Interviewer: The target is hydroxysteroid 17-beta dehydrogenase 1: MDRTVVLITGCSSGIGLHLALRLASDPSQSFKVYATLRDLSTQGPLWEAAGSQGCPPGSLETLQLDVQDADSVAAARARVTEGRVDVLVCNAGRGLHGPLEMHSADAVGSVLDVNLVGMVQMLQAFLPDMKRRRSGRILVTGSMGGLMA

The starting antibody Fv, numbered sequentially along each chain, is: VH: QVQLVQSGGEVKKPGASVKVSCKASGYTFTNFDISWVRQAPGQGLEWMGWIDTEDGDTNYEQKFQGRVTMTTDTSTGTAYMELRSLTSDDTAVYYCARQPGFGIPPPLRGLMQVWGQGTTVTVSS VL: DIQLTQSPDSLAVSLGERATINCKSSQSLYDSTYQINTLAWYQQKPGQPPKLLIYWANNRLSGVPDRFSGSGSGTDFTLTISSLQAEDVAVYYCQQSYTDTYTFGGGTKVDIK

Folding the sequences together gives this model.
């Protein structure tokens, strides 16, 4: 059975974690999920939840992936054994909370590097194959809350 | 609520067989596998084997090969462990325990989070 | 077969003091793909089935009190109870799942002194 191959960035917590679990636990077993994390030491909550929910065999994998590091992105792509990604979810990112004037320029710059440069690197790595196949979807999660006071 | 309820205690003579049942409820039975673990009086835990609840594949600890048979009835969500040719050394409490389903990568393998209440089997002449 | 040797066989610790339990494996339990050690710790109180406390050598299961912690890697592992409580009197077992043939340690009985 060919499952829809989904790769999700930023799966150590939050939206990425919950989306990965929802798709990997799908009763129809329609999805193979590559849940990526910047640091594998943060994969515990994901696997604990997958275990308690009884995810179908082979439906979930974890990969190290730092969206700011092109070599990391290429290594993660090479780990996708199906040779394709049908759905790319660009979810890795950081917010700045609190009044903007309380944040340093370095803190603002770091957030922009993850959110924008990281997304560009993901697109550069995965979009060419989607164009060649004339198939695939890219979803981008966004939040307006990070800009509010 | 997730639970495993085992059959009642049994007294057997040497040479007999015993079949212990483990009724699962509160979850999708075929998404998890079942391990059997026994504990003789005053002794430690001894893993006996597991059964894949989806396809019935089994893996028995070498000591029990040829004497144990593990089965399931997926229509009732029940696992069974039968131990044959009993001796007094088989006197123990027998537990069933739920573990993540087979084919899950190493991070979840063998983690027994849900246990039955135990079934005491006494083998005496 | 992977053998697990626990030490000590038993210990008595004053209420509120630290208890330390060791587990040694005959071979490494480290999985380099997932960067985890496939060792778990269980607590068993009299007349009860075992209860999972720690997975991957150092990850506390949700709902387990934070006085329980696990450490170690490869072949040498430790369970620590930082401040022993009356309800912690039990036998503690380590268990490996590096292969699909599991092994328990012999157990360590913890009592209040």
């Amino acid at each position: 059975m060919d499952r829809t191959v989904v790769l999700i960035t930023g799966c150590s917590s939050g939206i990425g974690l919950h989306l990965a679990l929802r798709l990997a636990s799908d009763p129809s077993q329609s999805f193979k999920v590559y849940a990526t994390l910047r640091d594998l030491s943060t994969q515990g909550p994901l696997w604990e939840a997958a275990g308690s929910q009884g995810c179908p065999p082979g439906s979930l994998e974890t990969l190290q992936l730092d969206v700011q590091d092109a070599d990391s992105v290429a290594a993660a792509r090479a780990r996708v054994t199906e040779g394709r990604v049908d759905v790319l979810v660009c979810n890795a990112g950081r917010g700045l909370h609190g009044p903007l004037e309380m944040h340093s320029a370095d803190a603002v710059g770091s957030v922009l590097d993850v959110n924008l440069v990281g997304m560009v690197q993901m697109l550069q790595a995965f979009l060419p194959d989607m164009k060649r196949r004339r198939s695939g979807r890219i979803l981008v999660t966004g939040s307006m809350g990070g800009l509010m006071a | 609520q997730v639970q495993l309820v085992q059959s009642g205690g049994e007294v057997k003579k040497p040479g007999a067989s015993v079949k212990v049942s483990c009724k699962a409820s509160g979850y999708t039975f075929t998404n998890f596998d079942i391990s059997w673990v026994r504990q003789a009086p005053g002794q430690g835990l001894e893993w006996m084997g597991w059964i894949d609840t989806e396809d019935g594949d089994t893996n028995y600890e070498q000591k029990f090969q040829g004497r144990v048979t593990m089965t399931t009835d997926t229509s009732t969500g029940t696992a069974y462990m039968e131990l044959r040719s009993l001796t007094s050394d088989d006197t123990a409490v027998y537990y069933c325990a739920r573990q993540p389903g087979f084919g899950i990568p190493p991070p979840l393998r063998g983690l027994m989070q849900v246990w039955g209440q135990g079934t005491t089997v006494t083998v005496s002449s | 077969d992977i053998q697990l040797t626990q030490s000590p066989d038993s210990l008595a610790v004053s209420l509120g003091e630290r208890a330390t339990i060791n587990c040694k494996s005959s071979q490494s339990l480290y999985d380099s793909t997932y960067q985890i050690n496939t060792l778990a710790w269980y607590q068993q109180k009299p007349g009860q089935p075992p209860k999972l406390l720690i997975y991957w050598a150092n990850n506390r299961l949700s709902g387990v009190p934070d006085r329980f912690s696990g450490s170690g890697s490869g072949t040498d592992f430790t369970l620590t109870i930082s401040s022993l409580q009356a309800e912690d009197v039990a036998v503690y077992y380590c268990q490996q799942s590096y292969t699909d043939t599991y092994t328990f340690g012999g157990g360590t009985k913890v009592d209040i002194k």

Designer: Every structure and effect here comes from a computed prediction of the interface, not from measurement.

Interviewer: The first step changes heavy-chain Pro105 to Leu and Pro107 to Trp, and light-chain Gln35 to Tyr. Both prolines, in CDR-H3, lie against target Trp47, and Gln35 meets target Leu40. Would dropping this variant mean missing a better binder?

Designer: No, drop it; predicted binding declines sharply. No reliable pose emerges. Replacing two rigid prolines with bulkier residues may reshape the loop, but the three effects can't be separated.

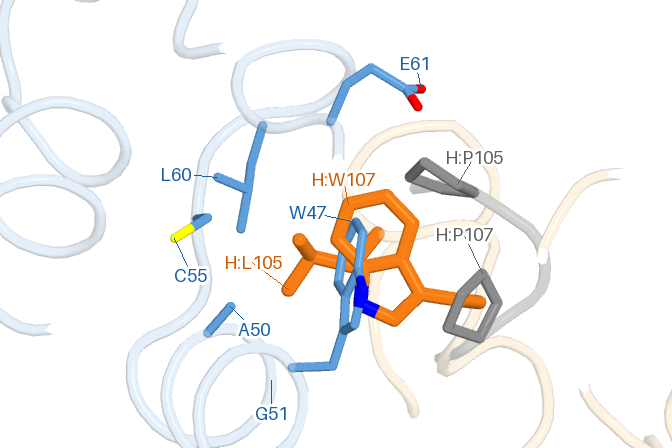
Heavy-chain Pro105 to Leu and Pro107 to Trp, overlaid on the earlier pose near target Trp47, with old side chains gray, new ones orange and target residues blue. In every panel, a dashed line is a polar contact in that particular model; a bond that most other predictions lack is treated as absent in the text.

Interviewer: Heavy-chain Asn31, in CDR-H1, rests against target Gly54 and hydrogen-bonds to its backbone. What's the binding verdict on Asn31 to Arg?

Designer: Favorable: stronger predicted binding, so this becomes the parent sequence. The arginine gives up the hydrogen bond but touches both Gly54 and Pro56. Its longer side chain probably covers more of that target loop.

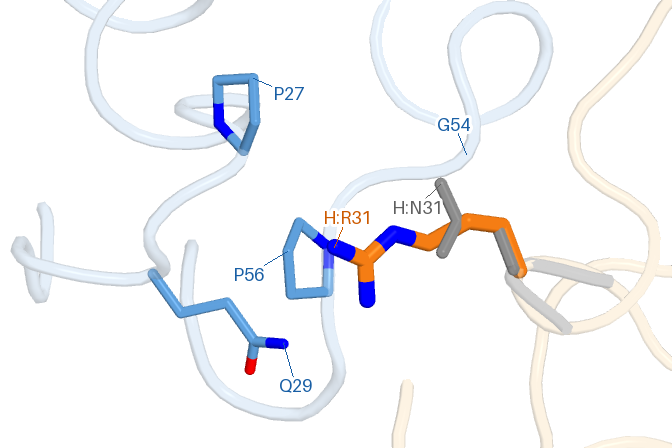
Heavy-chain Asn31 to Arg, with target Gly54 and Pro56.

Interviewer: Next come heavy-chain Gln113 to Met and light-chain Leu61 to Phe. Gln113 has no stable contact, while Leu61, in CDR-L2, leans on target Glu48. The predicted consequence?

Designer: Improvement. Both join the parent sequence. Phe61 stays against Glu48, and Met113 grazes target Glu48 and Ser52. More nonpolar surface beside this helix may help, though neither substitution can claim the credit alone.

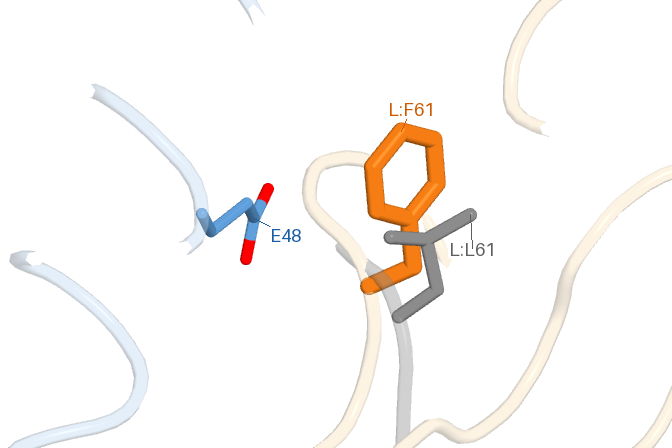
Light-chain Leu61 to Phe, with target Glu48.

Interviewer: Take heavy-chain Phe102 to His, with light-chain Tyr55 to Phe and Ser62 to Trp. Phe102 brushes target Pro57. Tyr55, a framework residue, contacts and hydrogen-bonds to target Glu48 and the Gly44 backbone. Ser62 bonds to Glu48 through backbone and side chain. Verdict?

Designer: Strongly detrimental in the prediction, with no trustworthy pose. Both light-chain substitutions remove a hydroxyl that bonded to Glu48, a plausible cause, although His102 may contribute.

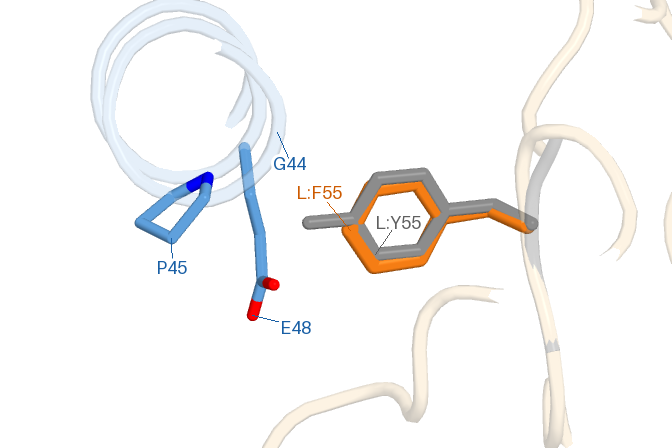
Light-chain Tyr55 to Phe, overlaid on the earlier pose beside target Gly44 and Glu48.

Interviewer: Heavy-chain Pro105 sits against target Trp47. Compare Pro105 to Ile with the parent sequence: which is expected to bind more tightly?

Designer: The parent sequence. The isoleucine only skims Trp47, and neighboring heavy-chain Ile104 loses target Ala50 and Gly51. In this setting, the proline may hold the loop in a useful shape.

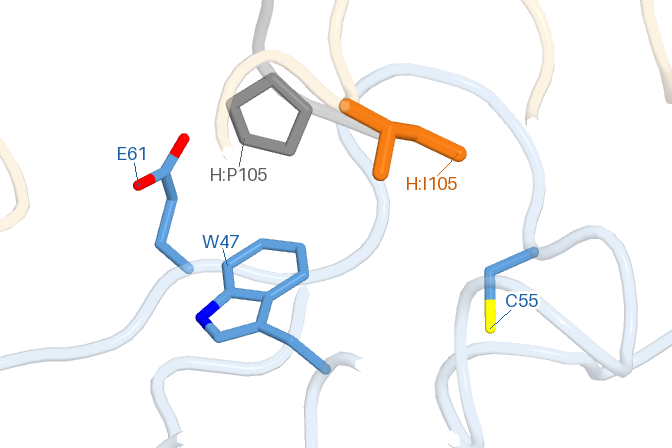
Heavy-chain Pro105 to Ile, with target Trp47, Cys55 and Glu61.

Interviewer: Now heavy-chain Phe32 to Gln, with light-chain Tyr55 to Ala and Arg60 to Tyr. Phe32 covers target Ser52, Gln53 and Gly54, Tyr55 holds target Gly44 and Glu48, and Arg60 grazes Glu48. Could this weaken the interaction?

Designer: Yes, it is predicted to. Gln32 bonds to the backbone of target Gly51 and Ser52, Tyr60 remains marginal, and light-chain Asn59 picks up Gly44. But Ala55 makes no lasting contact, and light-chain Ser62 loses its Glu48 bonds. Those losses may outweigh the gains.

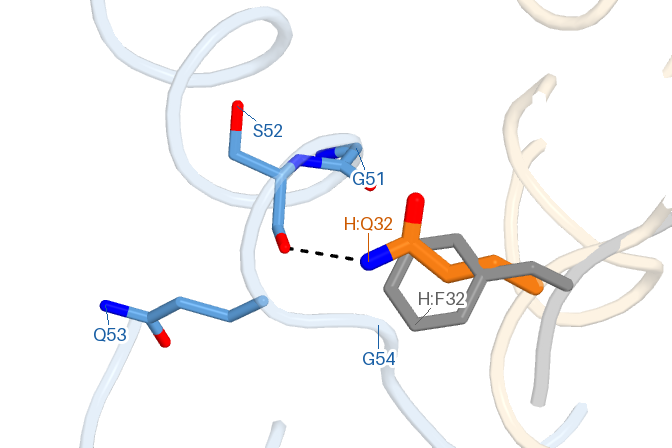
Heavy-chain Phe32 to Gln, with target Gly51 through Gly54.

Interviewer: I'm tempted to drop heavy-chain Leu108 to Phe combined with light-chain Tyr55 to Ser and Phe61 to Asn. Leu108 meets target Trp47, and the other two meet target Glu48, with Tyr55 also bonding to Gly44. Would I miss a better binder?

Designer: No, modelled binding declines. Phe108 reaches target Gln43 as well as Trp47, but Ser55 and Asn61 hardly reach Glu48. Light-chain Ser62 again loses its bonds there, although light-chain Trp56 and Asn59 gain Glu48 contacts. Serine's hydroxyl probably sits too close to the backbone to replace tyrosine's.

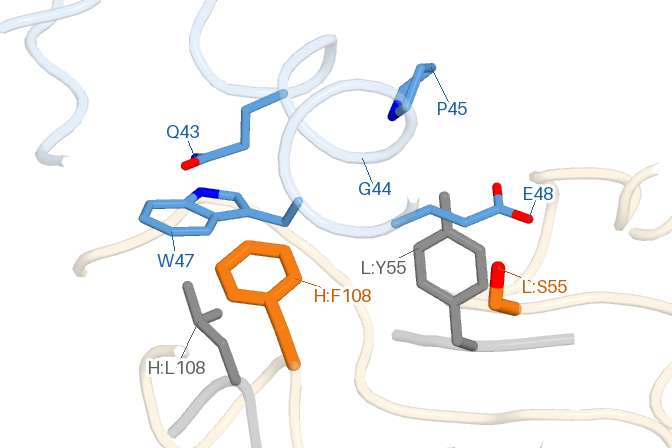
Light-chain Tyr55 to Ser and heavy-chain Leu108 to Phe, with target Gln43, Gly44, Trp47 and Glu48.

Interviewer: Light-chain Ile36, in CDR-L1, just brushes target Gln43. What's the binding verdict on Ile36 to Val?

Designer: Indifferent: no real predicted change, and the parent sequence stays. Valine brushes Gln43 too, so the missing methyl group seems to matter little.

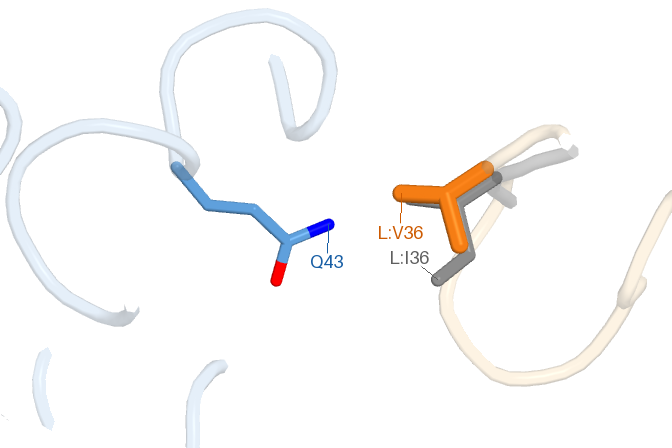
Light-chain Ile36 to Val, with target Gln43.

Interviewer: Consider heavy-chain Arg98 to Lys and Leu108 to Asp, with light-chain Tyr55 to Phe. Arg98 grazes target Ser52, Leu108 lies against target Trp47, and Tyr55 bonds to target Gly44 and Glu48. A verdict on the predicted consequence?

Designer: Decline. It is a steep one, leaving no dependable pose. Aspartate puts a charge where a nonpolar group met Trp47, and phenylalanine lacks tyrosine's hydroxyl. Either could be responsible, and Lys98 can't be cleared.

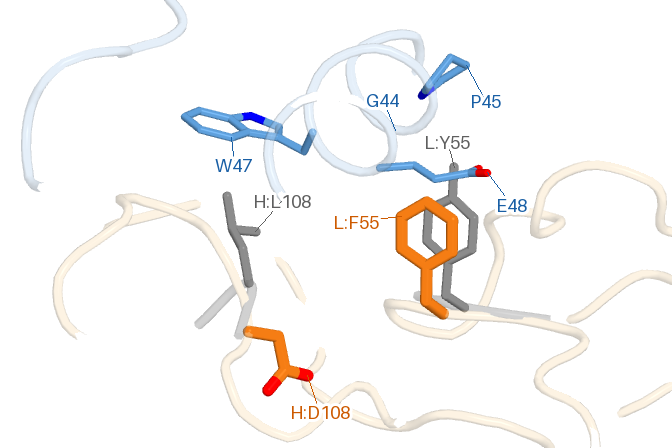
Light-chain Tyr55 to Phe and heavy-chain Leu108 to Asp, overlaid on the earlier pose near target Gly44, Trp47 and Glu48.

Interviewer: Light-chain Asn59, in CDR-L2, lightly touches target Gly44. Verdict on Asn59 to Lys?

Designer: Detrimental, by the prediction. The lysine grazes target Ser41 instead. Heavy-chain Pro107 gains Trp47, but light-chain Tyr55 loses its Gly44 bond, and heavy-chain Ile104 loses Ala50 and Gly51. The longer side chain may shift how the antibody sits.

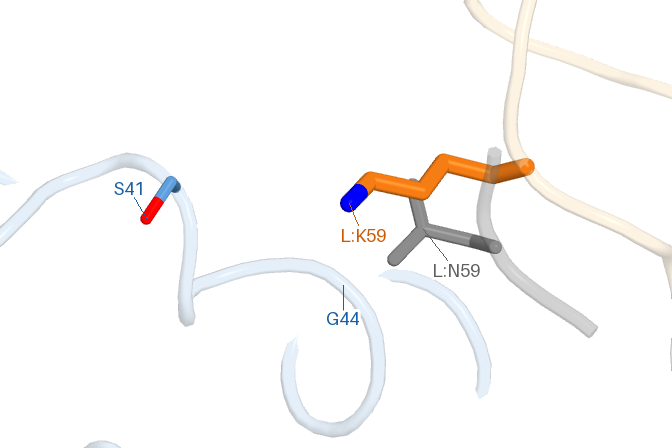
Light-chain Asn59 to Lys, with target Ser41 and Gly44.

Interviewer: This step has heavy-chain Ile104 to Met and Pro105 to Ile, plus light-chain Asp31 to Glu. Ile104 contacts target Trp47, Ala50 and Gly51, Pro105 contacts Trp47, and Asp31 has no regular partner. Which should bind more tightly, variant or parent sequence?

Designer: The variant is predicted to, and all three are carried forward. Ile105 lies against Trp47, while Met104 and Glu31 make no stable contact. Elsewhere in the heavy chain, Phe102 gains target Cys55, Pro107 gains Trp47 and Leu108 gains Gly51. CDR-H3 seems to settle differently. Ile105 was unfavorable alone, so its effect apparently depends on the accompanying substitutions.

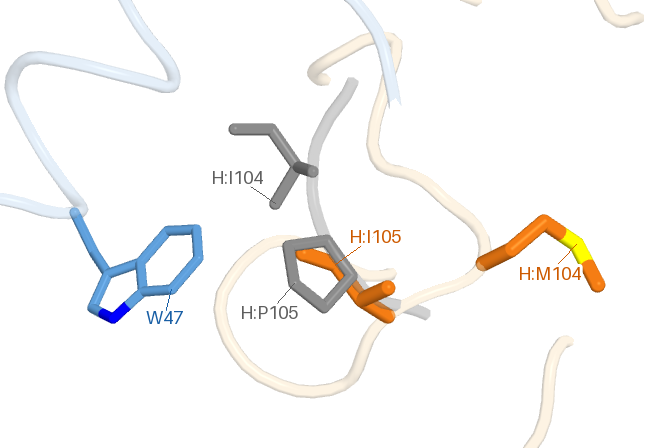
Heavy-chain Ile104 to Met and Pro105 to Ile near target Trp47, with the old binder overlaid on the new pose.

Interviewer: Heavy-chain Phe102 now spans target Trp47 and Cys55 through Ser59, and light-chain Ile36 still brushes target Gln43. Could Phe102 to Ser with Ile36 to Val weaken the interaction?

Designer: Unlikely; predicted binding stays similar, and neither is kept. Ser102 loses its hold, and Val36 still brushes Gln43. Heavy-chain Pro107 and Leu108 and light-chain Gln35 each lose a contact. However, heavy-chain Met104 moves onto target Trp47 and Ala50, and heavy-chain Arg98 bonds to the target Ser52 backbone, which may compensate.

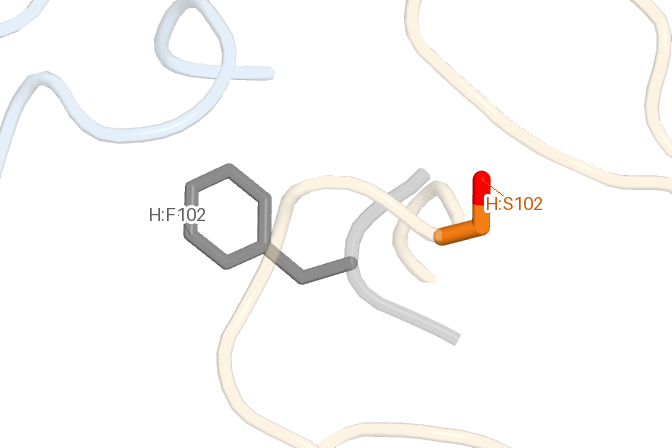
Heavy-chain Phe102 to Ser, with the old binder overlaid on the new pose and no target residue close enough to draw.

Interviewer: Heavy-chain Glu54, in CDR-H2, grazes target Pro57, as light-chain Ile36 does target Gln43. If I discard Glu54 to Ala with Ile36 to Val, do I miss a better binder?

Designer: No, expected binding falls. Ala54 loses touch, while Val36 stays by Gln43. Heavy-chain Met104 picks up target Cys55, but Phe102, Pro107 and Leu108 give up their recent gains. Val36 was neutral on an earlier parent sequence, which casts suspicion on Ala54 without settling it.

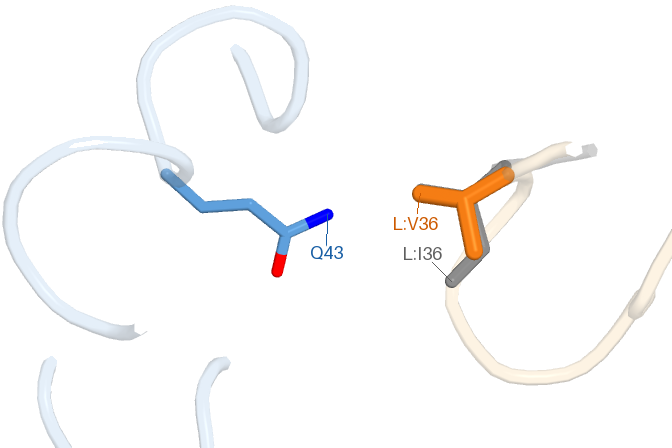
Light-chain Ile36 to Val, with target Gln43.

Interviewer: What's the binding verdict on heavy-chain Phe102 to Ser alone, replacing the ring across target Trp47 and Cys55 through Ser59?

Designer: Unfavorable: weaker predicted binding. Serine keeps none of those contacts, and heavy-chain Leu108 loses target Gly51. The ring probably supplies useful coverage, and the compensating contacts seen alongside Val36 don't appear. Why Val36 would make that difference is unclear.

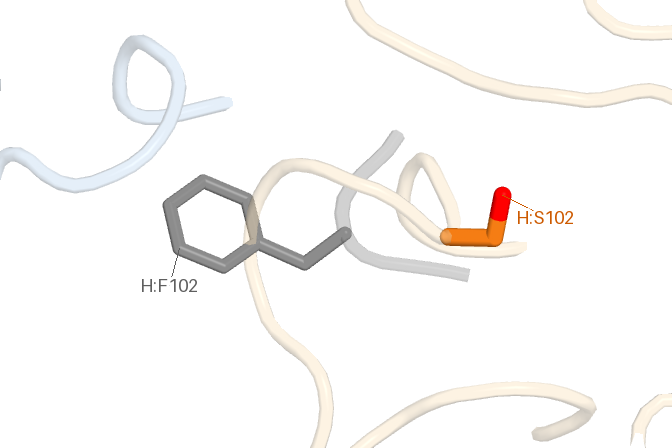
Heavy-chain Phe102 to Ser, with the old binder overlaid on the new pose and no target residue within drawing range.

Interviewer: Now light-chain Tyr34 to Arg and Phe61 to Leu. Tyr34 lies against target Trp47 and Glu61, bonds to Glu61, and bonds through its backbone to target Gln43. Phe61 meets target Glu48. The predicted consequence?

Designer: Decline, and a large one. Arg34 retains only the backbone bond, forming no salt bridge with Glu61. Leu61 still meets Glu48, while heavy-chain Leu108 loses Gly51. The lost tyrosine ring and hydroxyl are the likelier cause, though reverting position 61 may add to it.

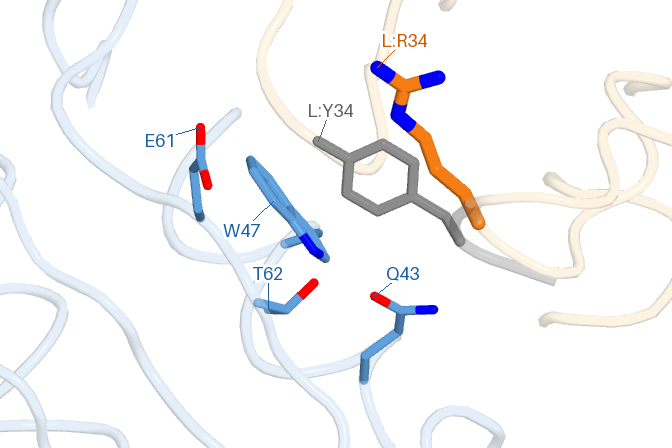
Light-chain Tyr34 to Arg, with target Gln43, Trp47 and Glu61.

Interviewer: Heavy-chain Pro107 rests against target Trp47, and light-chain Ile36 skims target Gln43. Verdict on Pro107 to His with Ile36 to Met?

Designer: Severely detrimental in the model. Neither new residue keeps a contact. Heavy-chain Arg98 and Met104 gain some, but heavy-chain Phe102 loses target Cys55, heavy-chain Leu108 loses Gly51, and light-chain Tyr34 no longer lies against Glu61. Losing the proline may disturb CDR-H3, though Met36 could share the blame.

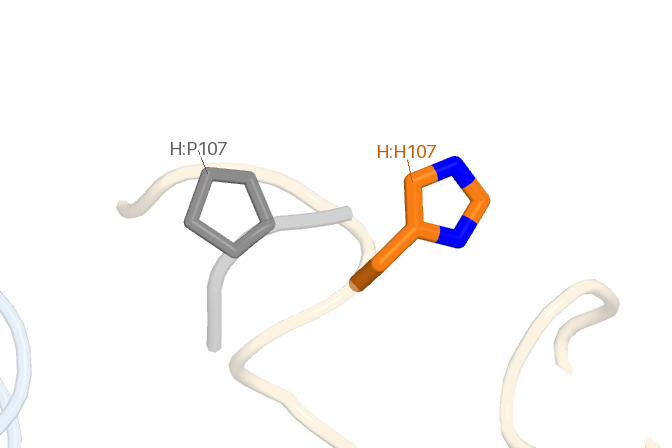
Heavy-chain Pro107 to His, with the old binder overlaid on the new pose and no target residue near enough to show.

Interviewer: Heavy-chain Arg31 covers target Gly54 and Pro56, and heavy-chain Pro107 meets target Trp47. Compare Arg31 to Ser plus Pro107 to Gly with the parent sequence: which binds more tightly?

Designer: The parent sequence, by prediction. Ser31 only grazes Gly54, Gly107 leaves Trp47, and heavy-chain Phe102 and Leu108 again lose Cys55 and Gly51. Shorter reach and a more flexible loop could both contribute.

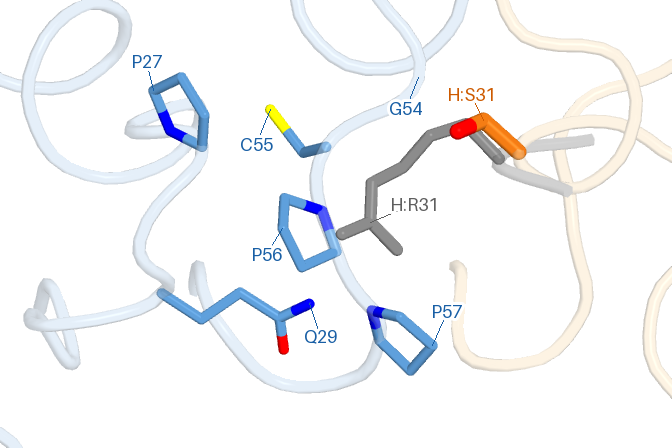
Heavy-chain Arg31 to Ser, with target Gly54 through Pro57.

Interviewer: Which design comes out best overall?

Designer: The one with heavy-chain Asn31 to Arg, Ile104 to Met, Pro105 to Ile and Gln113 to Met, plus light-chain Asp31 to Glu and Leu61 to Phe. Its predicted binding is far better than the starting design's, with moderate confidence in the interface.

Its sequence is: VH: QVQLVQSGGEVKKPGASVKVSCKASGYTFTRFDISWVRQAPGQGLEWMGWIDTEDGDTNYEQKFQGRVTMTTDTSTGTAYMELRSLTSDDTAVYYCARQPGFGMIPPLRGLMMVWGQGTTVTVSS VL: DIQLTQSPDSLAVSLGERATINCKSSQSLYESTYQINTLAWYQQKPGQPPKLLIYWANNRFSGVPDRFSGSGSGTDFTLTISSLQAEDVAVYYCQQSYTDTYTFGGGTKVDIK

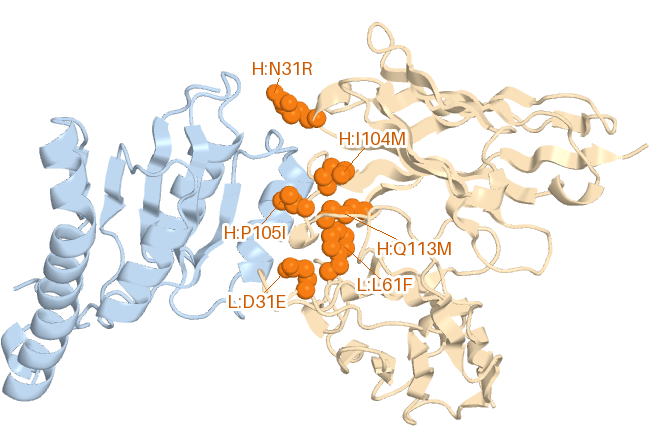
The final complex, with the target pale blue, the binder pale orange and side chains that differ from the start as orange spheres.

Interviewer: What does this target want from a binder?

Designer: The predictions favor nonpolar and aromatic side chains around target Trp47: heavy-chain Phe102, Ile105, Pro107 and Leu108, with light-chain Tyr34 and Trp56. Tyr34 also supplies a hydroxyl for target Glu61. At target Glu48, they favor hydrogen bonds from light-chain Tyr55 and Ser62, with Phe61 alongside. Along target Ser52 through Ser59, they favor long or broad side chains, namely heavy-chain Arg31, Phe32 and Phe102.

They disfavor lysine at light-chain 59 and, when made alone, serine at heavy-chain 102 or isoleucine at 105. Every variant replacing light-chain Tyr34 or Tyr55, or heavy-chain Pro107 or Leu108, also fared worse. Those always came with other substitutions, so they are residues to preserve on suggestive evidence.